The surface this binder covers, on an SMI1/KNR4 family protein from Cystobacterineae, is made mostly of loops, with a few strand and helix residues among them. It takes in the start of the chain, exposed tyrosines, a proline-containing loop and a scattering of acidic side chains. The binder is a 65-residue minibinder.

Target sequence: MARYTVRLDTVPTGHSLPPLLADFGKWLGTKTYGSLGYFELSATEVPREWNPEVAERLQRDAVCFLNLPDGSLLALLRFDAEAPPAVVLLGSEGEARTVSSSLEGLLHAIAGGNTDLSDIDEDGDGRQALSDWLDETGVDVPDVADAPDFKVYLAGGA

Starting binder sequence: SNYSAEEIAIFQRKVDGSLERVRDEHFEQRAPYLRRMARREMGGDPEALRYLEERIAEKRREIYQ

All structures and binding outcomes here come from computation, and none is a measurement.

In the starting model, the binder's first helix lies along the target's Pro69, Asp70, Gly71 and Glu93. A connecting loop reaches the target's Thr5 and Glu40, and the second helix runs past its Tyr33 and Tyr38 toward Asp119, Glu122 and Asp123. Each trial makes one replacement in the parent, the best binder so far, and is judged against it.

The first trial, p.Arg13Tyr, sharply decreases predicted affinity. In the parent, this arginine on the first helix forms a salt bridge with the target's Glu93. Tyrosine trades the flexible, charged chain for a bulky neutral ring, but the variant cannot be placed reliably on the target, so it is unclear whether charge or shape is at fault.

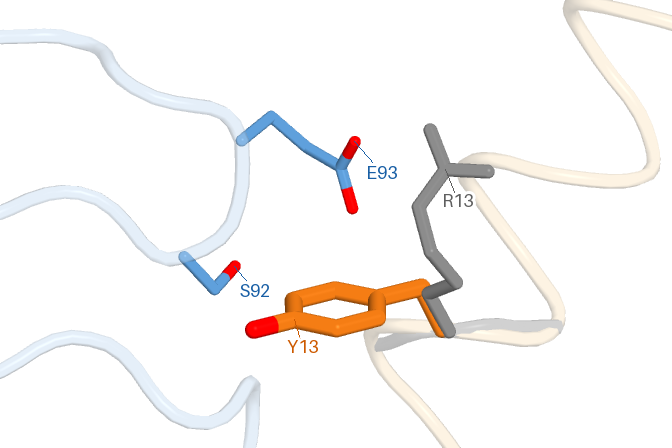
The p.Arg13Tyr variant laid onto the parent's pose near target Ser92 and Glu93, with the old side chain gray, the new one orange and target residues blue, as in all the close-ups. These views use one predicted model apiece and draw its polar contacts as dashes; some don't hold up in repeat predictions, and the text doesn't count them.

Farther along the same helix, p.Arg21Glu is strongly disfavored by the calculation. The binder's Arg21 rests against the target's Gly71, and the glutamate variant has no trustworthy bound model. A negative charge may be unwelcome so near the target's Asp70 and the backbone oxygens of its loop.

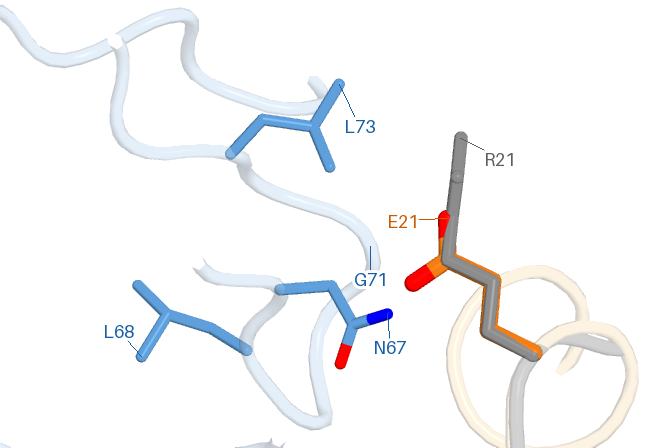
The p.Arg21Glu variant laid onto the parent's pose, with target Asn67, Leu68, Gly71 and Leu73.

On the second helix, p.Arg36Tyr is predicted to weaken binding greatly. The parent's arginine hydrogen-bonds to the target's Tyr38 and forms salt bridges with its Glu122 and Asp123. Tyrosine can donate a hydrogen bond but has no charge to offer those acids, and the variant's position on the target is uncertain.

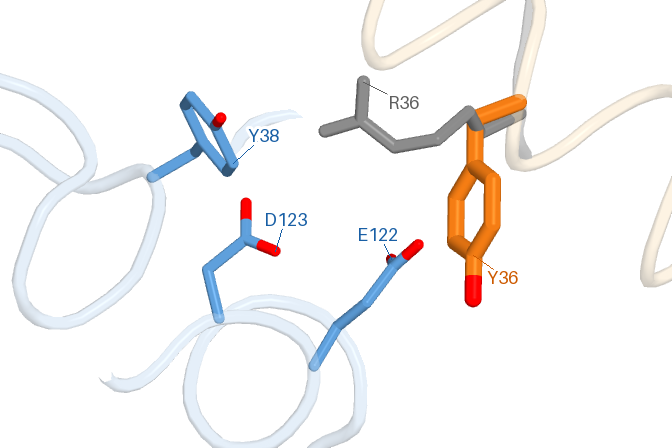
The p.Arg36Tyr variant laid onto the parent's pose beside target Tyr38, Glu122 and Asp123.

With p.Arg36Leu, predicted affinity also decreases steeply. Leucine suits a helix, but it can make neither the hydrogen bond nor the salt bridges, and again no dependable complex emerges. This acidic patch seems to need something that neither an aromatic nor an aliphatic side chain supplies.

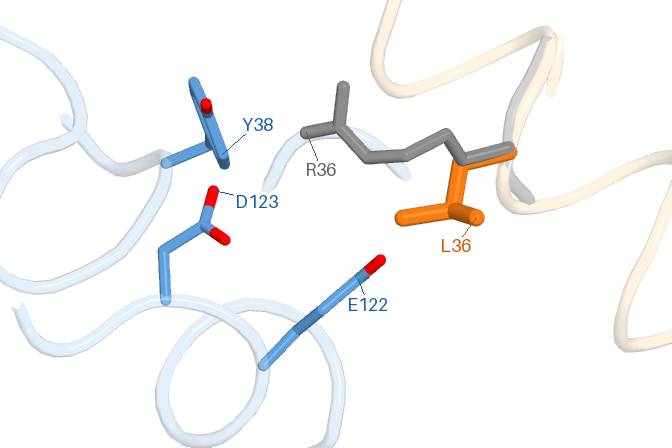
The p.Arg36Leu variant laid onto the parent's pose, with target Tyr38, Glu122 and Asp123.

In the connecting loop, p.Val22Arg is disfavored by the calculation. The binder's valine only grazes the target's Glu40. An arginine might seem a natural partner for that acid, yet the variant yields no reliable placement. Setting a positive charge between the binder's Arg21 and Arg23 may be costly, though the contacts do not settle the cause.

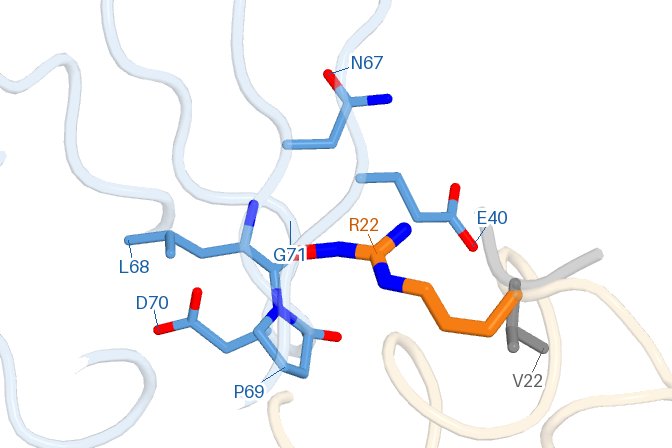
Close-up of p.Val22Arg with target Glu40 and the stretch from Asn67 to Gly71.

Back on the first helix, p.Arg13His is predicted to strengthen binding greatly, and the variant becomes the parent. The salt bridge to the target's Glu93 gives way to a faint touch. The binder's Ser18 also loses its backbone-to-backbone hydrogen bond and packing with the target's Pro69, and the binder's Arg36 lets go of target Asp123.

These losses do not explain the gain. They do suggest that the bridge from position 13 is dispensable, so lost charge alone is unlikely to account for the tyrosine result. Histidine's smaller ring may simply fit better.

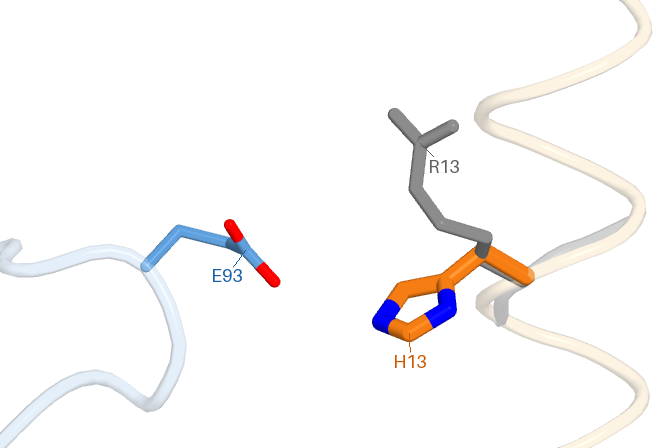
Close-up of p.Arg13His near target Glu93, with the old binder laid onto the new pose.

The next replacement, p.Arg30Met, increases predicted affinity and is carried forward. The second-helix arginine hydrogen-bonds to the target's Tyr33 and leans on its Pro69, while methionine keeps only the proline contact. Elsewhere, the binder's Ser18 returns to that proline, and the binder's Gln29 gains contact with target Met1 and a hydrogen bond to the backbone of target Ala2. A flexible nonpolar chain plausibly suits the proline ring better, since it covers the ring without burying a charge.

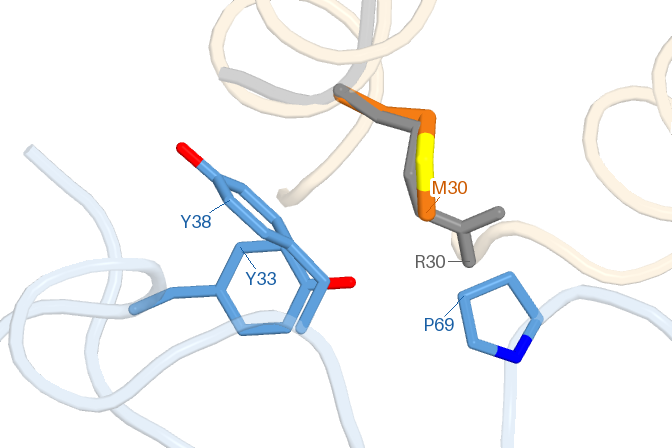
Close-up of p.Arg30Met with target Tyr33, Tyr38 and Pro69.

The calculation strongly disfavors p.Arg36Ala. Arginine's hydrogen bond to the target's Tyr38 and its salt bridge to Glu122 disappear, and alanine scarcely reaches the glutamate. A new backbone hydrogen bond from the binder's Gln29 to target Tyr38 does not make up for them. Since a small side chain fares poorly here, as the larger ones did, the likely problem is the missing arginine chemistry rather than crowding.

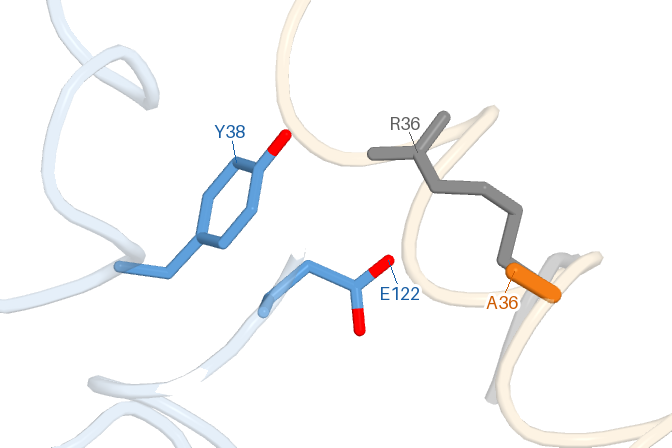
Close-up of p.Arg36Ala beside target Tyr38 and Glu122.

With p.Gly17Arg, predicted affinity increases, and this variant takes over as parent. The first-helix glycine makes only glancing contact with the target's Pro69. Arginine lies against the target's Asp70 and Glu93, hydrogen-bonding to the backbone of the former and forming a salt bridge with the latter. Replacing glycine also tends to steady a helix, so the gain could come from the new contacts, a firmer helix or both.

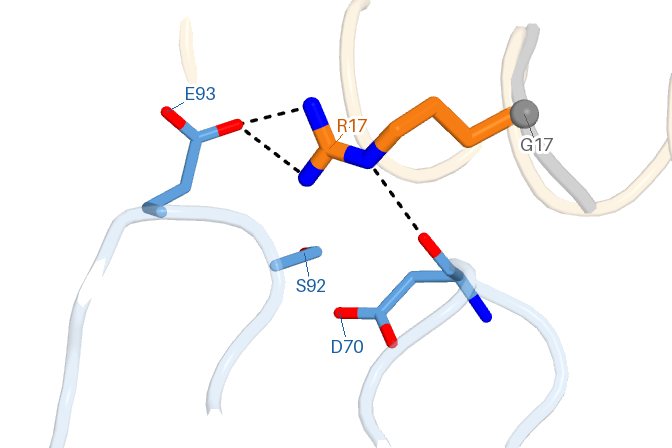
Close-up of p.Gly17Arg with target Asp70, Ser92 and Glu93.

Predicted affinity is about the same after p.Arg21Phe, and the parent is kept. By now the binder's Arg21 hydrogen-bonds to the backbone of the target's Pro69 as well as touching Gly71. Phenylalanine instead nestles among the target's Phe39, Glu40, Asn67, Leu68 and Pro69, while the binder's Ser18 loses contact with Pro69 and its Gln29 with Ala2. The new packing may offset those losses. Position 21 apparently does not require a positive charge, although it tolerated a negative one badly.

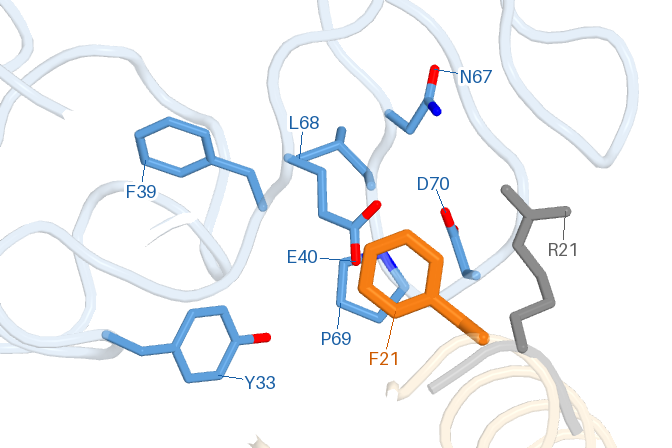
Close-up of p.Arg21Phe with target Tyr33, Phe39, Glu40 and Asn67 through Asp70.

The replacement p.Arg17Lys leaves predicted binding essentially unchanged and is not adopted. Lysine still lies against the target's Asp70, but it has neither arginine's backbone hydrogen bond nor its salt bridge to Glu93. Those polar contacts therefore seem to add little, perhaps because water competes well for exposed groups.

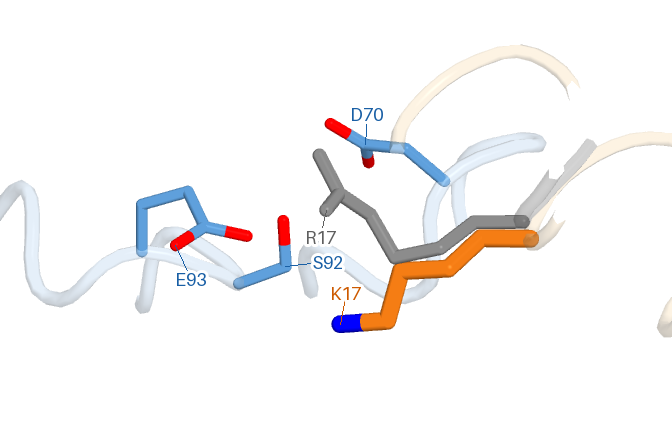
Close-up of p.Arg17Lys near target Asp70, Ser92 and Glu93.

In the loop, p.Arg23Trp brings a large decrease in predicted affinity. The parent's arginine lies against the target's Thr5 and Glu40, with a hydrogen bond to the threonine and a salt bridge to the glutamate, despite the like charge of target Arg7 nearby. Tryptophan touches all of these and hydrogen-bonds to Glu40, but gives up the salt bridge and the bond to Thr5. The binder's Gln29 also loses its hydrogen bonds to the backbone of target Ala2 and Tyr33, which suggests that the ring disturbs the neighboring interface.

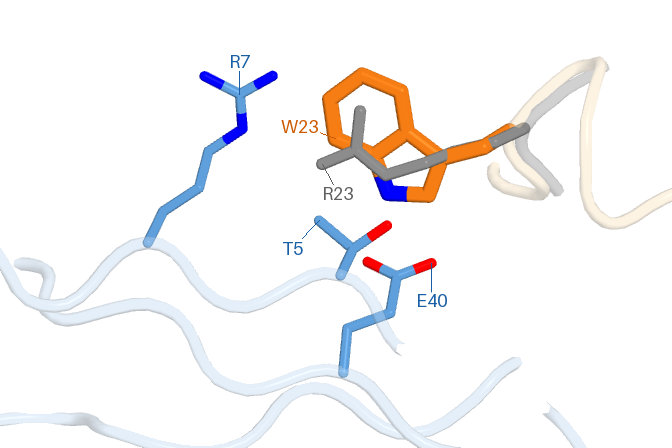
Close-up of p.Arg23Trp with target Thr5, Arg7 and Glu40.

The calculation is roughly indifferent to p.Arg17Asn, so arginine stays. Asparagine keeps the contact with the target's Asp70 and the hydrogen bond to its backbone, but does not reach Glu93. Arginine, lysine and asparagine all touch Asp70 and all replace a flexible glycine. Those shared features explain their similar showing better than charge does.

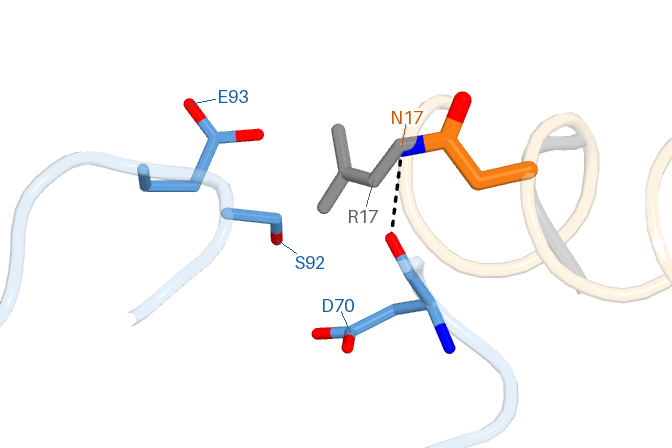
Close-up of p.Arg17Asn beside target Asp70, Ser92 and Glu93.

The replacement p.Arg23Leu is predicted to weaken binding. Leucine still touches the target's Thr5 but cannot hydrogen-bond to it, and it leaves Glu40 altogether. The binder's Gln29 loses the same contacts as it did with tryptophan. Both replacements remove the repulsion from target Arg7 and still fall behind, so arginine's polar bonds appear to be worth that price.

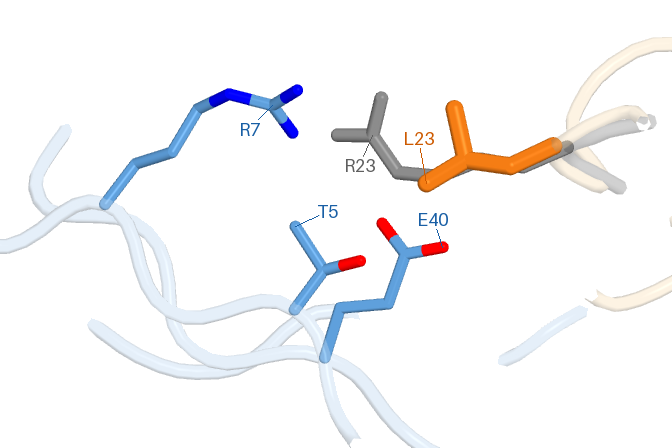
Close-up of p.Arg23Leu with target Thr5, Arg7 and Glu40.

On the second helix, p.Tyr33Arg is heavily disfavored by the calculation. The binder's Tyr33 sits against the target's Tyr38, Asp119 and Glu122 and hydrogen-bonds to Asp119. Arginine keeps these neighbors and forms salt bridges with both acids. The binder's Met30 also gains contact with target Tyr38, while its Gln29 slips off target Ala2. The contacts alone do not explain so large a drop, but a rigid ring may fill this spot better than a charged chain that must shed water to enter.

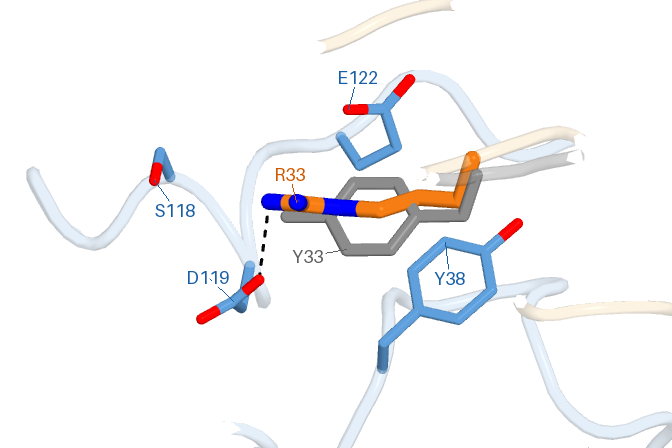
Close-up of p.Tyr33Arg with target Tyr38, Ser118, Asp119 and Glu122.

Predicted affinity likewise decreases sharply with p.Tyr33Val, and the bound arrangement becomes uncertain. Valine is short, has no hydroxyl for the target's Asp119 and is a poorer helix former than arginine. Together, these replacements suggest that neither charge nor a small hydrophobic group can stand in for the tyrosine ring and its hydroxyl.

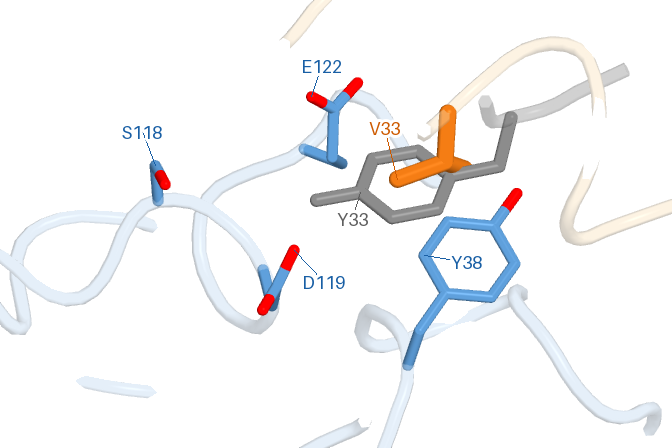
Close-up of p.Tyr33Val near target Tyr38, Ser118, Asp119 and Glu122.

Farther down that helix, p.Arg40Lys makes no appreciable difference to predicted affinity, and the parent stands. Lysine preserves arginine's salt bridge with the target's Glu122, so either positive side chain seems able to do the job.

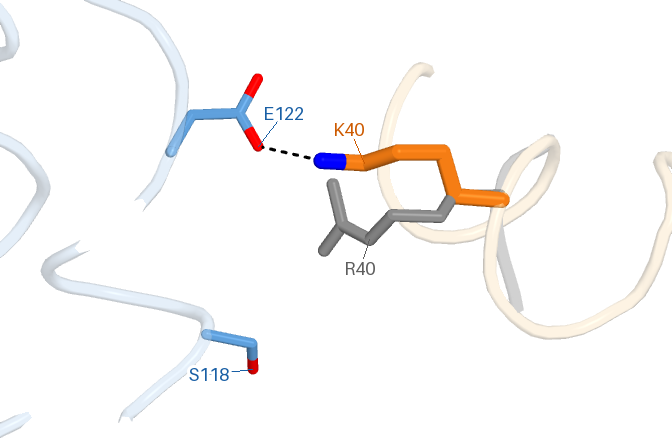
Close-up of p.Arg40Lys with target Ser118 and Glu122.

The best design overall carries p.Arg13His, p.Gly17Arg and p.Arg30Met. It is predicted to bind far more strongly than the starting binder, and its interface is modelled with confidence.

Final binder sequence: SNYSAEEIAIFQHKVDRSLERVRDEHFEQMAPYLRRMARREMGGDPEALRYLEERIAEKRREIYQ

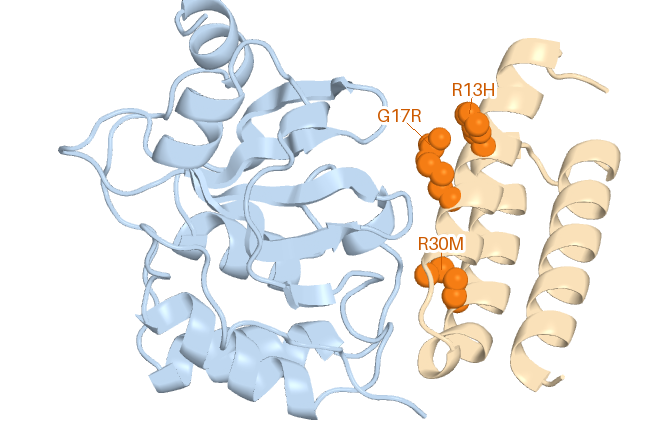
The whole final complex, with the target pale blue, the binder pale orange and the side chains that differ from the start as orange spheres.

For this target, the predictions favor a binder anchored at positions 23, 33 and 36, where every replacement tried loses ground. They favor arginine at 23 for the target's Thr5 and Glu40, tyrosine at 33 for its Tyr38 and Asp119, and arginine at 36 for its Tyr38 and Glu122. Methionine is preferred to arginine at 30, against the target's Pro69, and histidine is the best of the residues tried at 13, for reasons the contacts leave open. The binder's His26 and Gln29 meet the start of the target chain, though neither was varied.

Other binder positions allow more freedom. Position 17 does comparably well with arginine, lysine or asparagine against the target's Asp70, position 21 accepts arginine or phenylalanine, and position 40 takes arginine or lysine.

The predictions argue against tyrosine at 13, glycine at 17, glutamate at 21, arginine at 22, hydrophobic replacements at 23 or 36, and arginine or valine at 33. Although this surface is rich in acids, they favor positive charge only at particular spots, with neutral side chains fitted between them.